Client: The target is N-acetyltransferase GCN5 from Tritrichomonas foetus, possibly one domain of it.
Target sequence: MSSQQAREYFWKSERIGFSKWRETDLDLAKSLWGDKEVSKYVFISEPTEQMIIDRFHSELENQAKYGVAYWPIFTLCDNEFIGVTGLKAYSFEPGDTLEGCYMLGYHLMKNAWGKGYATEAAKACVKYAFENLNASNIFAGHHPHNEASGKVLLKSGFYLKMSIFFPFTKMNHPIYYYKKDDRCLVKWMEDPEAYFKKLESYKGAKKP
Starting nanobody, numbered sequentially: EVQLVESGGGLVQAGGSLRLSCVASGITIGYDLRAWYRQPPGNERDWVATIEGESTIYADSVKGRFTVSRDNAKNTLYLQMNSLEPEDTATYYCWDDNRGIWGQGTLVTVSS

Co-folded model of the target and the binder:
Amino acid sequence: MSSQQAREYFWKSERIGFSKWRETDLDLAKSLWGDKEVSKYVFISEPTEQMIIDRFHSELENQAKYGVAYWPIFTLCDNEFIGVTGLKAYSFEPGDTLEGCYMLGYHLMKNAWGKGYATEAAKACVKYAFENLNASNIFAGHHPHNEASGKVLLKSGFYLKMSIFFPFTKMNHPIYYYKKDDRCLVKWMEDPEAYFKKLESYKGAKKP
Amino acid sequence: EVQLVESGGGLVQAGGSLRLSCVASGITIGYDLRAWYRQPPGNERDWVATIEGESTIYADSVKGRFTVSRDNAKNTLYLQMNSLEPEDTATYYCWDDNRGIWGQGTLVTVSS
Repeated sequence: MSSQQAREYFWKSERIGFSKWRETDLDLAKSLWGDKEVSKYVFISEPTEQMIIDRFHSELENQAKYGVAYWPIFTLCDNEFIGVTGLKAYSFEPGDTLEGCYMLGYHLMKNAWGKGYATEAAKACVKYAFENLNASNIFAGHHPHNEASGKVLLKSGFYLKMSIFFPFTKMNHPIYYYKKDDRCLVKWMEDPEAYFKKLESYKGAKKP
Repeated sequence: EVQLVESGGGLVQAGGSLRLSCVASGITIGYDLRAWYRQPPGNERDWVATIEGESTIYADSVKGRFTVSRDNAKNTLYLQMNSLEPEDTATYYCWDDNRGIWGQGTLVTVSS
């Protein structure tokens, strides 16, 4: 047997199939994150090939360890790779435990933009999280200059909860929620104002 | 299990220097986004510095005094701290963004 197994989808929307990352998928990751327009808000600076390889391996690790990743997604009609949409389960603070709480993200190939794929994929991913992962809350944020991302989140049923200062960019980032219940709360999601008042002691921080 | 372990903290006089290390295990440290944070006694955690690829970014309070770097052969992230001030007293933590993990911290005490 000399060929790879056909692409399998573990989840689907009307037009989009979600697949697991395979160790042989590095070229997909390079095609996505190697595009400067796609990576504009993904990395602090233009990524090197090695940075893309490292990001790909971190997605494989997250998939294996937590059962979630920013999964590769494909069109169902012709199995064309169109980008990633998925979930992260990780802590923003030492000692926080996220159980049932996920961060949603999506990065699409440039030729897939403007076709409603991001909104469709985000909605499907939210449904997956609630139905298969017993999620309590899904949150997402974006770089303030990435207004298209905010529009996708609103169309996907997320609501704008707040803006928070991110030291990496020295800017206030909008944070959106899609909440089912209160089983899982990250400290800053529970009382964002109290949490970010404490961050006012951070030198160089600016309020909106 | 993936772990980040900080070391190199201790007691130092104002104006002095220390180099902190963060050794990763269970993963190969690469060019992923990594950061140093610190938590002064009785206060919330403050961001100190970030490195991704060859790009570095620093909090205004440490710019010009601290340098973040990495040595991939040793699977280690470093924070070189010079011209230390009593206000730099804190527990210092390293952070891996893509994997969402923190180190356990190393205490730095700067005496006047």
All structures and binding effects discussed here are computed predictions; none has been measured in a laboratory. The first trial is G30N+Y31N+E54D, with two changes in CDR1 and one in CDR2. Is the binder predicted to be stickier to the target?

Consultant: Yes, stickier by prediction, so all three changes enter the baseline. Gly30 hardly met the target's Asp54; Asn30 packs against it and hydrogen-bonds to the target's Ser58. Tyr31 lay on Gln50 and Met51, with its backbone hydrogen-bonded to Asp54. Asn31 keeps that backbone bond and the Met51 contact, and adds a side-chain hydrogen bond to Asp54. Residue 54 has no steady contact before or after. Polar side chains probably suit this acidic spot, but the trial can't divide the credit.

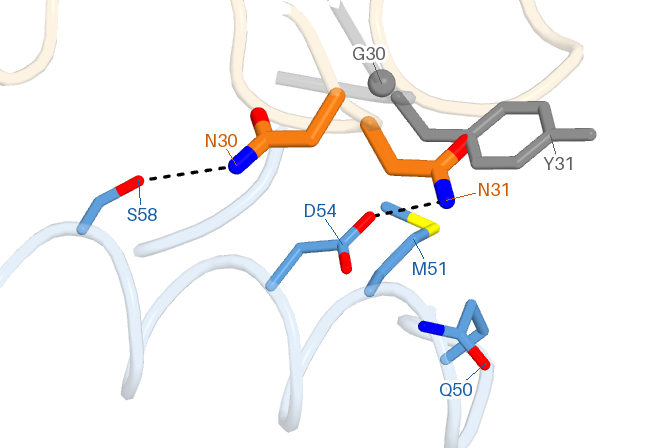
G30N and Y31N beside target residues Gln50, Met51, Asp54 and Ser58, with old side chains gray, new ones orange and the target's residues blue. In every panel, a dashed line is a polar contact in that particular model; a bond that most other predictions lack is treated as absent in the text.

Client: Next is D32L, also in CDR1. Does it hurt the predicted binding?

Consultant: No, it is predicted to help, and Leu32 joins the baseline. Asp32 hydrogen-bonds to the target's Ser58 but sits near Asp54, another negative charge. Leu32 gives up that hydrogen bond and packs on Asp54 and Arg55 instead. Nearby, the binder's Leu33 and Thr50 now reach the target's Phe168. Removing a like charge is the likeliest reason for the gain.

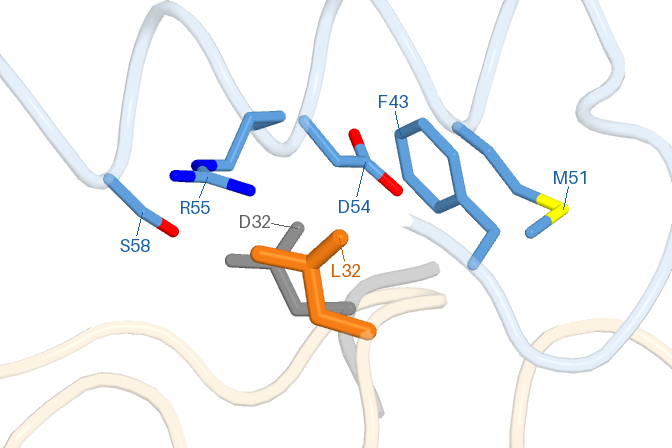
D32L, with target residues Phe43, Met51, Asp54, Arg55 and Ser58.

Client: Take I27K+E52D+D97E, one change in each CDR. Is that a favourable change for predicted binding?

Consultant: Unfavourable, by a wide margin in the predictions, so the baseline stands. In it, Ile27 only grazes the target's Glu61. Glu52 packs on Phe43, Ile44 and Met51, and its side chain hydrogen-bonds to the backbone of Ile44 and Ser45. Asp97 makes a backbone hydrogen bond to Lys88. The model can't place the variant reliably, so there are no new contacts to compare. Both acidic residues keep their charge and change only in length, so side-chain length may matter here, though the three changes can't be separated.

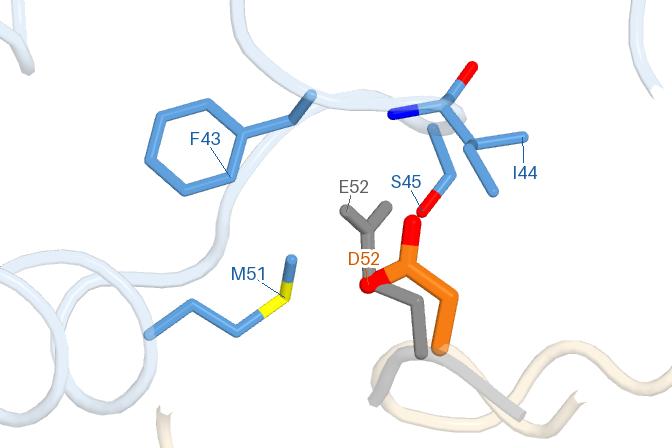
E52D laid onto the earlier design's pose, with target residues Phe43, Ile44, Ser45 and Met51.

Client: And I27P+E52I+R99S, again spread over the three CDRs: any predicted binding penalty?

Consultant: Yes, a large predicted penalty, and the baseline is unchanged. The model again finds no dependable placement. At stake are Glu52's contacts with the Phe43 to Ser45 loop and Met51, and those of Arg99, which forms a salt bridge with the target's Glu61, hydrogen-bonds to Asn62 and packs on Asn62 and Tyr66. Ile52 and Ser99 both lack the charge of the residues they replace, a plausible cause, but proline at 27 could contribute as well.

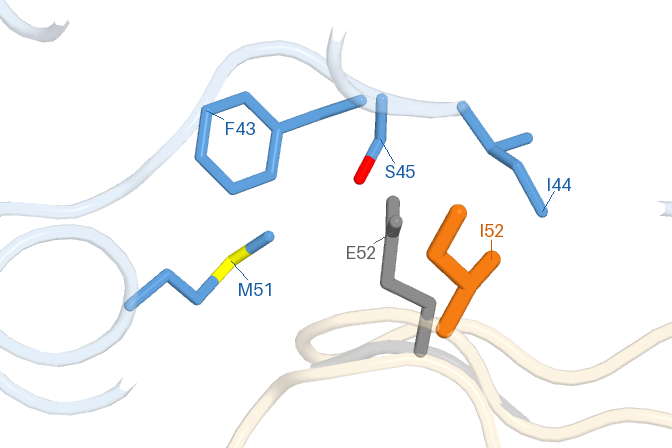
E52I laid onto the earlier design's pose, with target residues Phe43, Ile44, Ser45 and Met51.

Client: What about N30T+G53S+N98I, in CDR1, CDR2 and CDR3? Is the binder predicted to be stickier?

Consultant: No, far less sticky in the predictions, and the changes are dropped. Thr30 still packs on Asp54 but loses the hydrogen bond to Ser58. Ser53 packs on Met51, which Gly53 scarcely met. Ile98 packs on Arg55 and makes a backbone hydrogen bond to Asn62, where Asn98 had only light contacts. With one contact lost and several gained, the contacts don't account for so large a drop, and no single change can be blamed.

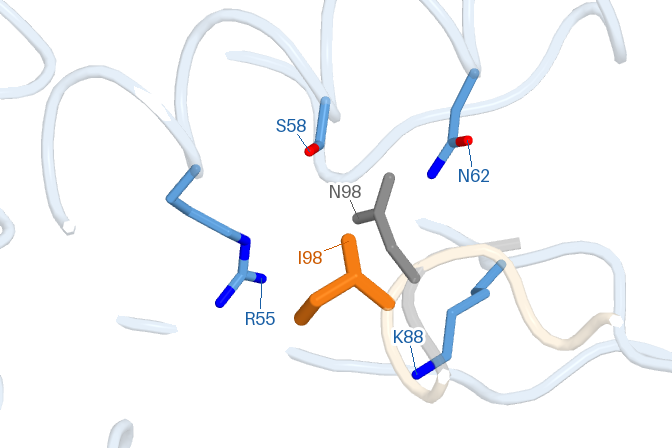
N98I, with target residues Arg55, Ser58, Asn62 and Lys88.

Client: Now S55V alone, in CDR2. Does it hurt the predicted binding?

Consultant: No, predicted binding is essentially unchanged, and the baseline keeps Ser55. Serine and valine alike only graze the target's Ser45. Small shifts appear elsewhere: the binder's Glu44 now packs on Lys198, while Arg45 loses contacts with Pro94 and Tyr202. Residue 55 probably sits too lightly on the target for its polarity to count.

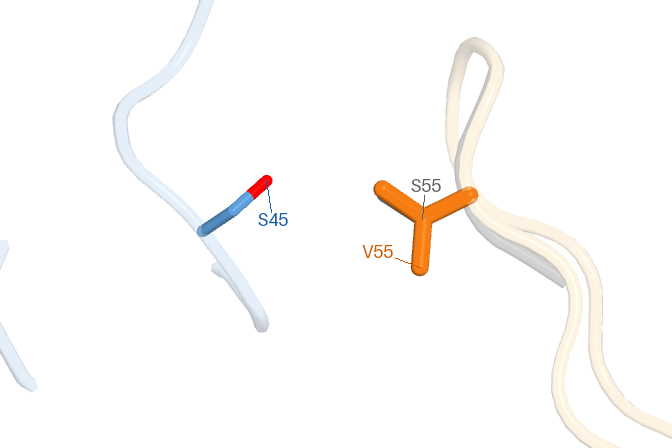
S55V, with target residue Ser45.

Client: Then E52L+I57L in CDR2 with G100S in CDR3. Is this favourable for predicted binding?

Consultant: Unfavourable, and strongly so as modelled; the baseline holds. There is no trustworthy placement for the variant. In the baseline, Glu52 grips the Ile44 and Ser45 backbone, Ile57 lightly touches Ile44 and Phe168, and Gly100 shares a backbone-to-backbone hydrogen bond with Ser91. Leu52 can't make Glu52's side-chain hydrogen bonds, which may be part of the problem, but the other two changes remain possible causes.

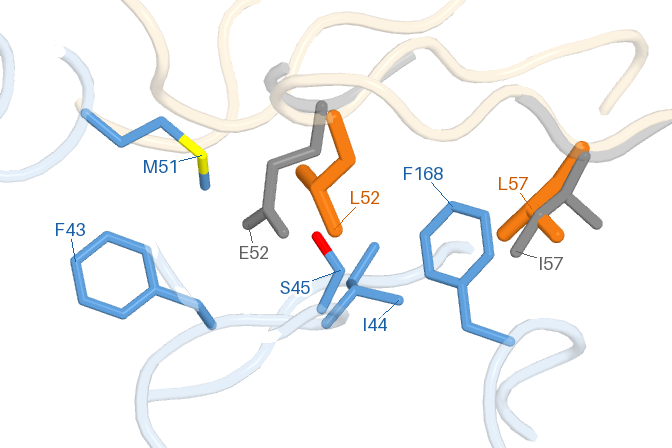
E52L and I57L laid onto the earlier design's pose, with target residues Phe43, Ile44, Ser45, Met51 and Phe168.

Client: I57T by itself: any predicted binding penalty?

Consultant: None, and no bonus either, according to the predictions; Ile57 stays in the baseline. Its slight contacts with Ile44 and Phe168 disappear with threonine. Asn31 gains packing on Met51 and Glu44 on Lys198, while Arg45 loses packing on Tyr202. So little rests on residue 57 that a smaller, more polar side chain probably costs little.

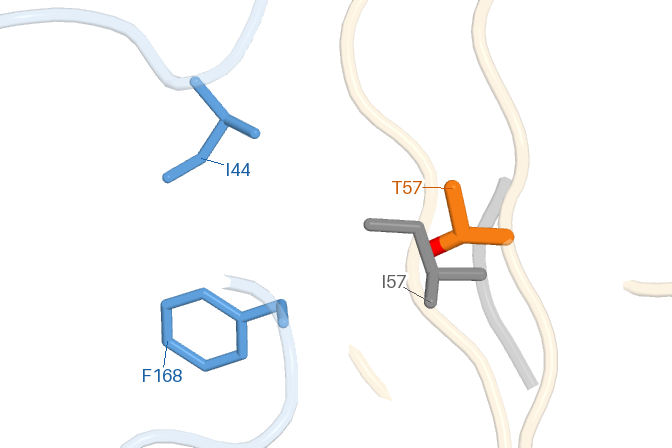
I57T, with target residues Ile44 and Phe168.

Client: E52W, with nothing else altered. Is the binder predicted to be stickier?

Consultant: No, far less sticky by prediction, and Glu52 remains. This time the change stands alone, so the loss belongs to residue 52. Tryptophan is bulky and uncharged, and it probably can't replace glutamate's combination of packing on Phe43, Ile44 and Met51 with hydrogen bonds to the loop backbone. The model gives no reliable pose to show what happens instead.

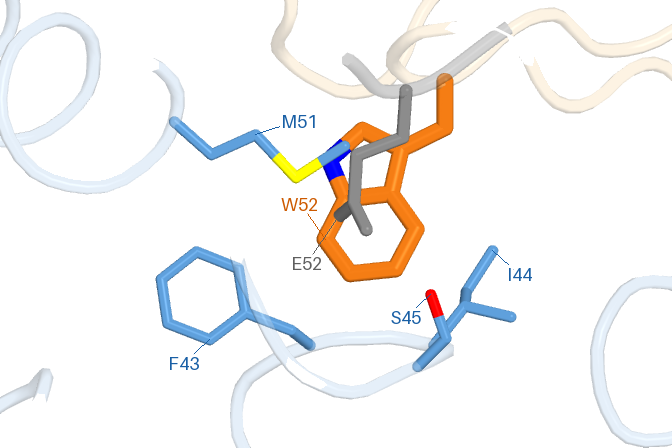
E52W, with target residues Phe43, Ile44, Ser45 and Met51.

Client: Back to residue 55, with S55T. Does it hurt the predicted binding?

Consultant: No, it is predicted to make next to no difference, and the baseline stays put. Thr55 hydrogen-bonds to the target's Ser45, which Ser55 merely grazed. Meanwhile Glu52 loses its hydrogen bond to the Ser45 backbone, and Arg45 loses one to Tyr202. The gain and losses may roughly cancel.

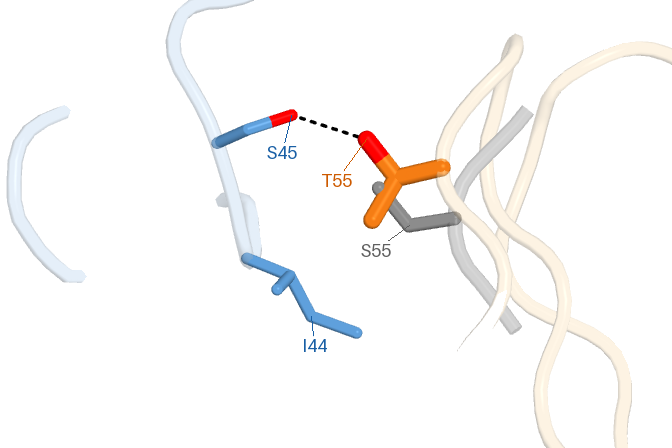
S55T, with target residues Ile44 and Ser45.

Client: L32Y puts an aromatic residue where Leu32 now sits. Is that favourable for predicted binding?

Consultant: Unfavourable in the predictions, so Leu32 stays. Leu32 packs on Asp54 and Arg55; Tyr32 packs on Arg55 and Ser58. Asn31 regains Met51, and Asn98 gains a hydrogen bond to Asn62, yet the design still ranks worse. The larger ring may fit less well beside Asp54, though the contacts don't settle it.

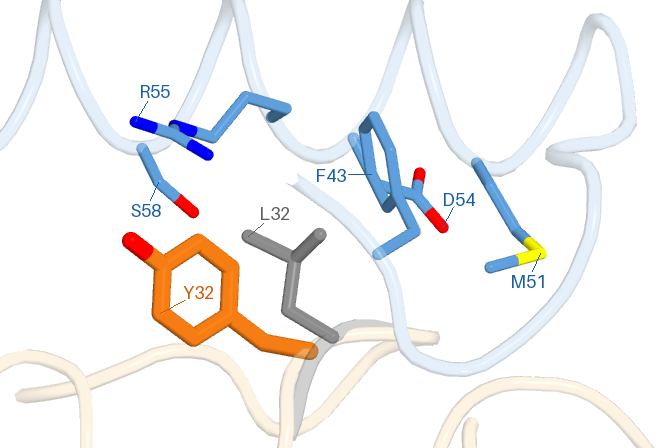
L32Y, with target residues Phe43, Met51, Asp54, Arg55 and Ser58.

Client: R99I, in CDR3: any predicted binding penalty?

Consultant: Yes, a predicted penalty, and Arg99 is kept. Ile99 still packs on the target's Tyr66, but the salt bridge with Glu61 and the hydrogen bond to Asn62 are gone. A greasy side chain can't answer the negative charge of Glu61, which probably explains at least part of the loss.

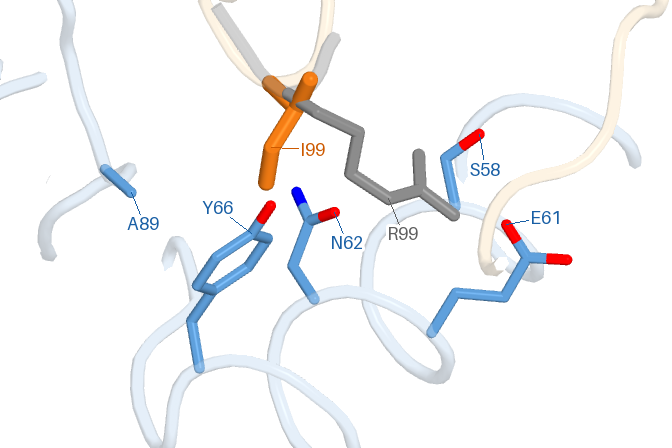
R99I, with target residues Ser58, Glu61, Asn62, Tyr66 and Ala89.

Client: N31G strips residue 31 of its side chain. Is the binder predicted to be stickier?

Consultant: Yes, stickier by prediction, and Gly31 enters the baseline. The side-chain hydrogen bond to Asp54 goes, but the backbone one remains. The binder's Gly26 gains a backbone hydrogen bond to Tyr66, while Arg99's salt bridge with Glu61 is no longer seen. The backbone contact is probably what matters most at residue 31, with the side chain dispensable.

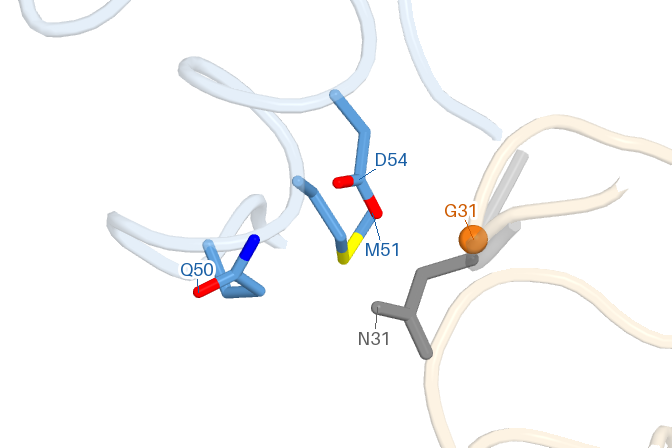
N31G, with target residues Gln50, Met51 and Asp54.

Client: On that new baseline, E52Y+W95Q+R99V. Does it hurt the predicted binding?

Consultant: Yes, it is predicted to hurt, and none of it is kept. Tyr52 still packs on Phe43, Ile44 and Met51, and adds Phe168, but it loses the hydrogen bonds to Ser45. Gln95 no longer packs on Phe168, as Trp95 does. Val99 packs on Tyr66 just as Arg99 does. Swapping aromatic tryptophan for polar glutamine probably weakens the hold on Phe168, but the share of each change is unknown.

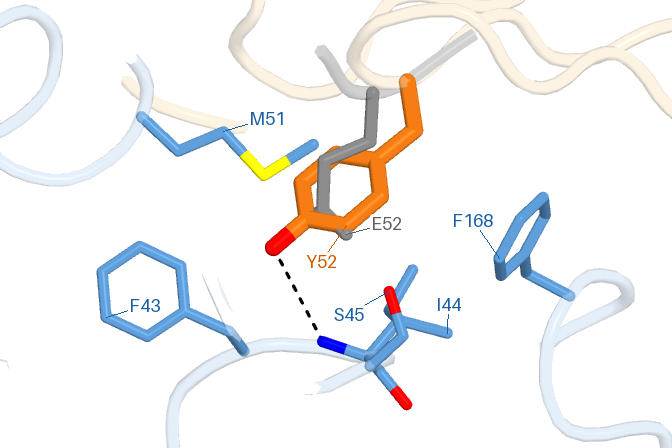
E52Y, with target residues Phe43, Ile44, Ser45, Met51 and Phe168.

Client: And D97F in CDR3: is it favourable for predicted binding?

Consultant: Unfavourable as computed, so Asp97 stays. Asp97 forms a salt bridge with the target's Lys88, makes a backbone hydrogen bond to it and hydrogen-bonds to Tyr90. Phe97 packs on Phe166 and Phe168 and makes a backbone hydrogen bond to Tyr90, but has no charge to offer Lys88. That missing charge is the likeliest cause, and the added aromatic packing doesn't make up for it.

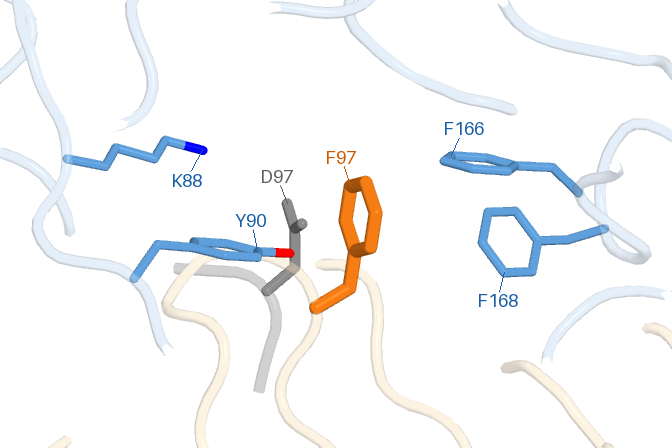
D97F, with target residues Lys88, Tyr90, Phe166 and Phe168.

Client: Which design is the overall best, then?

Consultant: The baseline carrying G30N, Y31G, D32L and E54D, which is predicted to bind far better than the starting nanobody.
Final sequence: EVQLVESGGGLVQAGGSLRLSCVASGITINGLLRAWYRQPPGNERDWVATIEGDSTIYADSVKGRFTVSRDNAKNTLYLQMNSLEPEDTATYYCWDDNRGIWGQGTLVTVSS

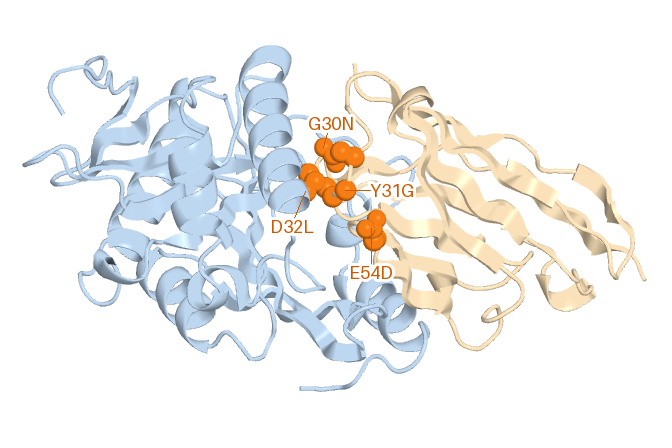
The whole final complex, with the target pale blue, the binder pale orange and the side chains that differ from the start shown as orange spheres.

Client: What does this target want from a binder?

Consultant: The predictions favor a CDR1 that sits closely on Asp54 without adding negative charge. Leucine at 32 beats both aspartate and tyrosine, and glycine at 31 beats asparagine because, it seems, the backbone does the work. Asparagine at 30 looks useful beside Asp54 and Ser58, though it was never tested alone.

In CDR2, keep Glu52 for the Phe43 to Ser45 loop. Every replacement ranks worse, though only tryptophan was tried alone. Residue 55 tolerates valine or threonine, and residue 57 tolerates threonine, so neither is a promising place to seek large gains.

In CDR3, keep an acidic residue at 97 for Lys88; aspartate is the safe choice, since glutamate appeared only in a failing combination. Keep arginine at 99, near Glu61 and Tyr66: isoleucine alone ranks worse, although the salt bridge is absent from the final model. Trp95 probably helps through Phe168, but was changed only alongside others.

Three framework residues also touch the target: Arg45 at Glu93, Trp47 at Pro167 and Phe168, and Trp102 at Phe92, among others. They were never varied, so leaving them alone is the cautious course. Above all, the predictions favor avoiding two things: trading a well-matched charge for greasy bulk, and placing negative charge against Asp54.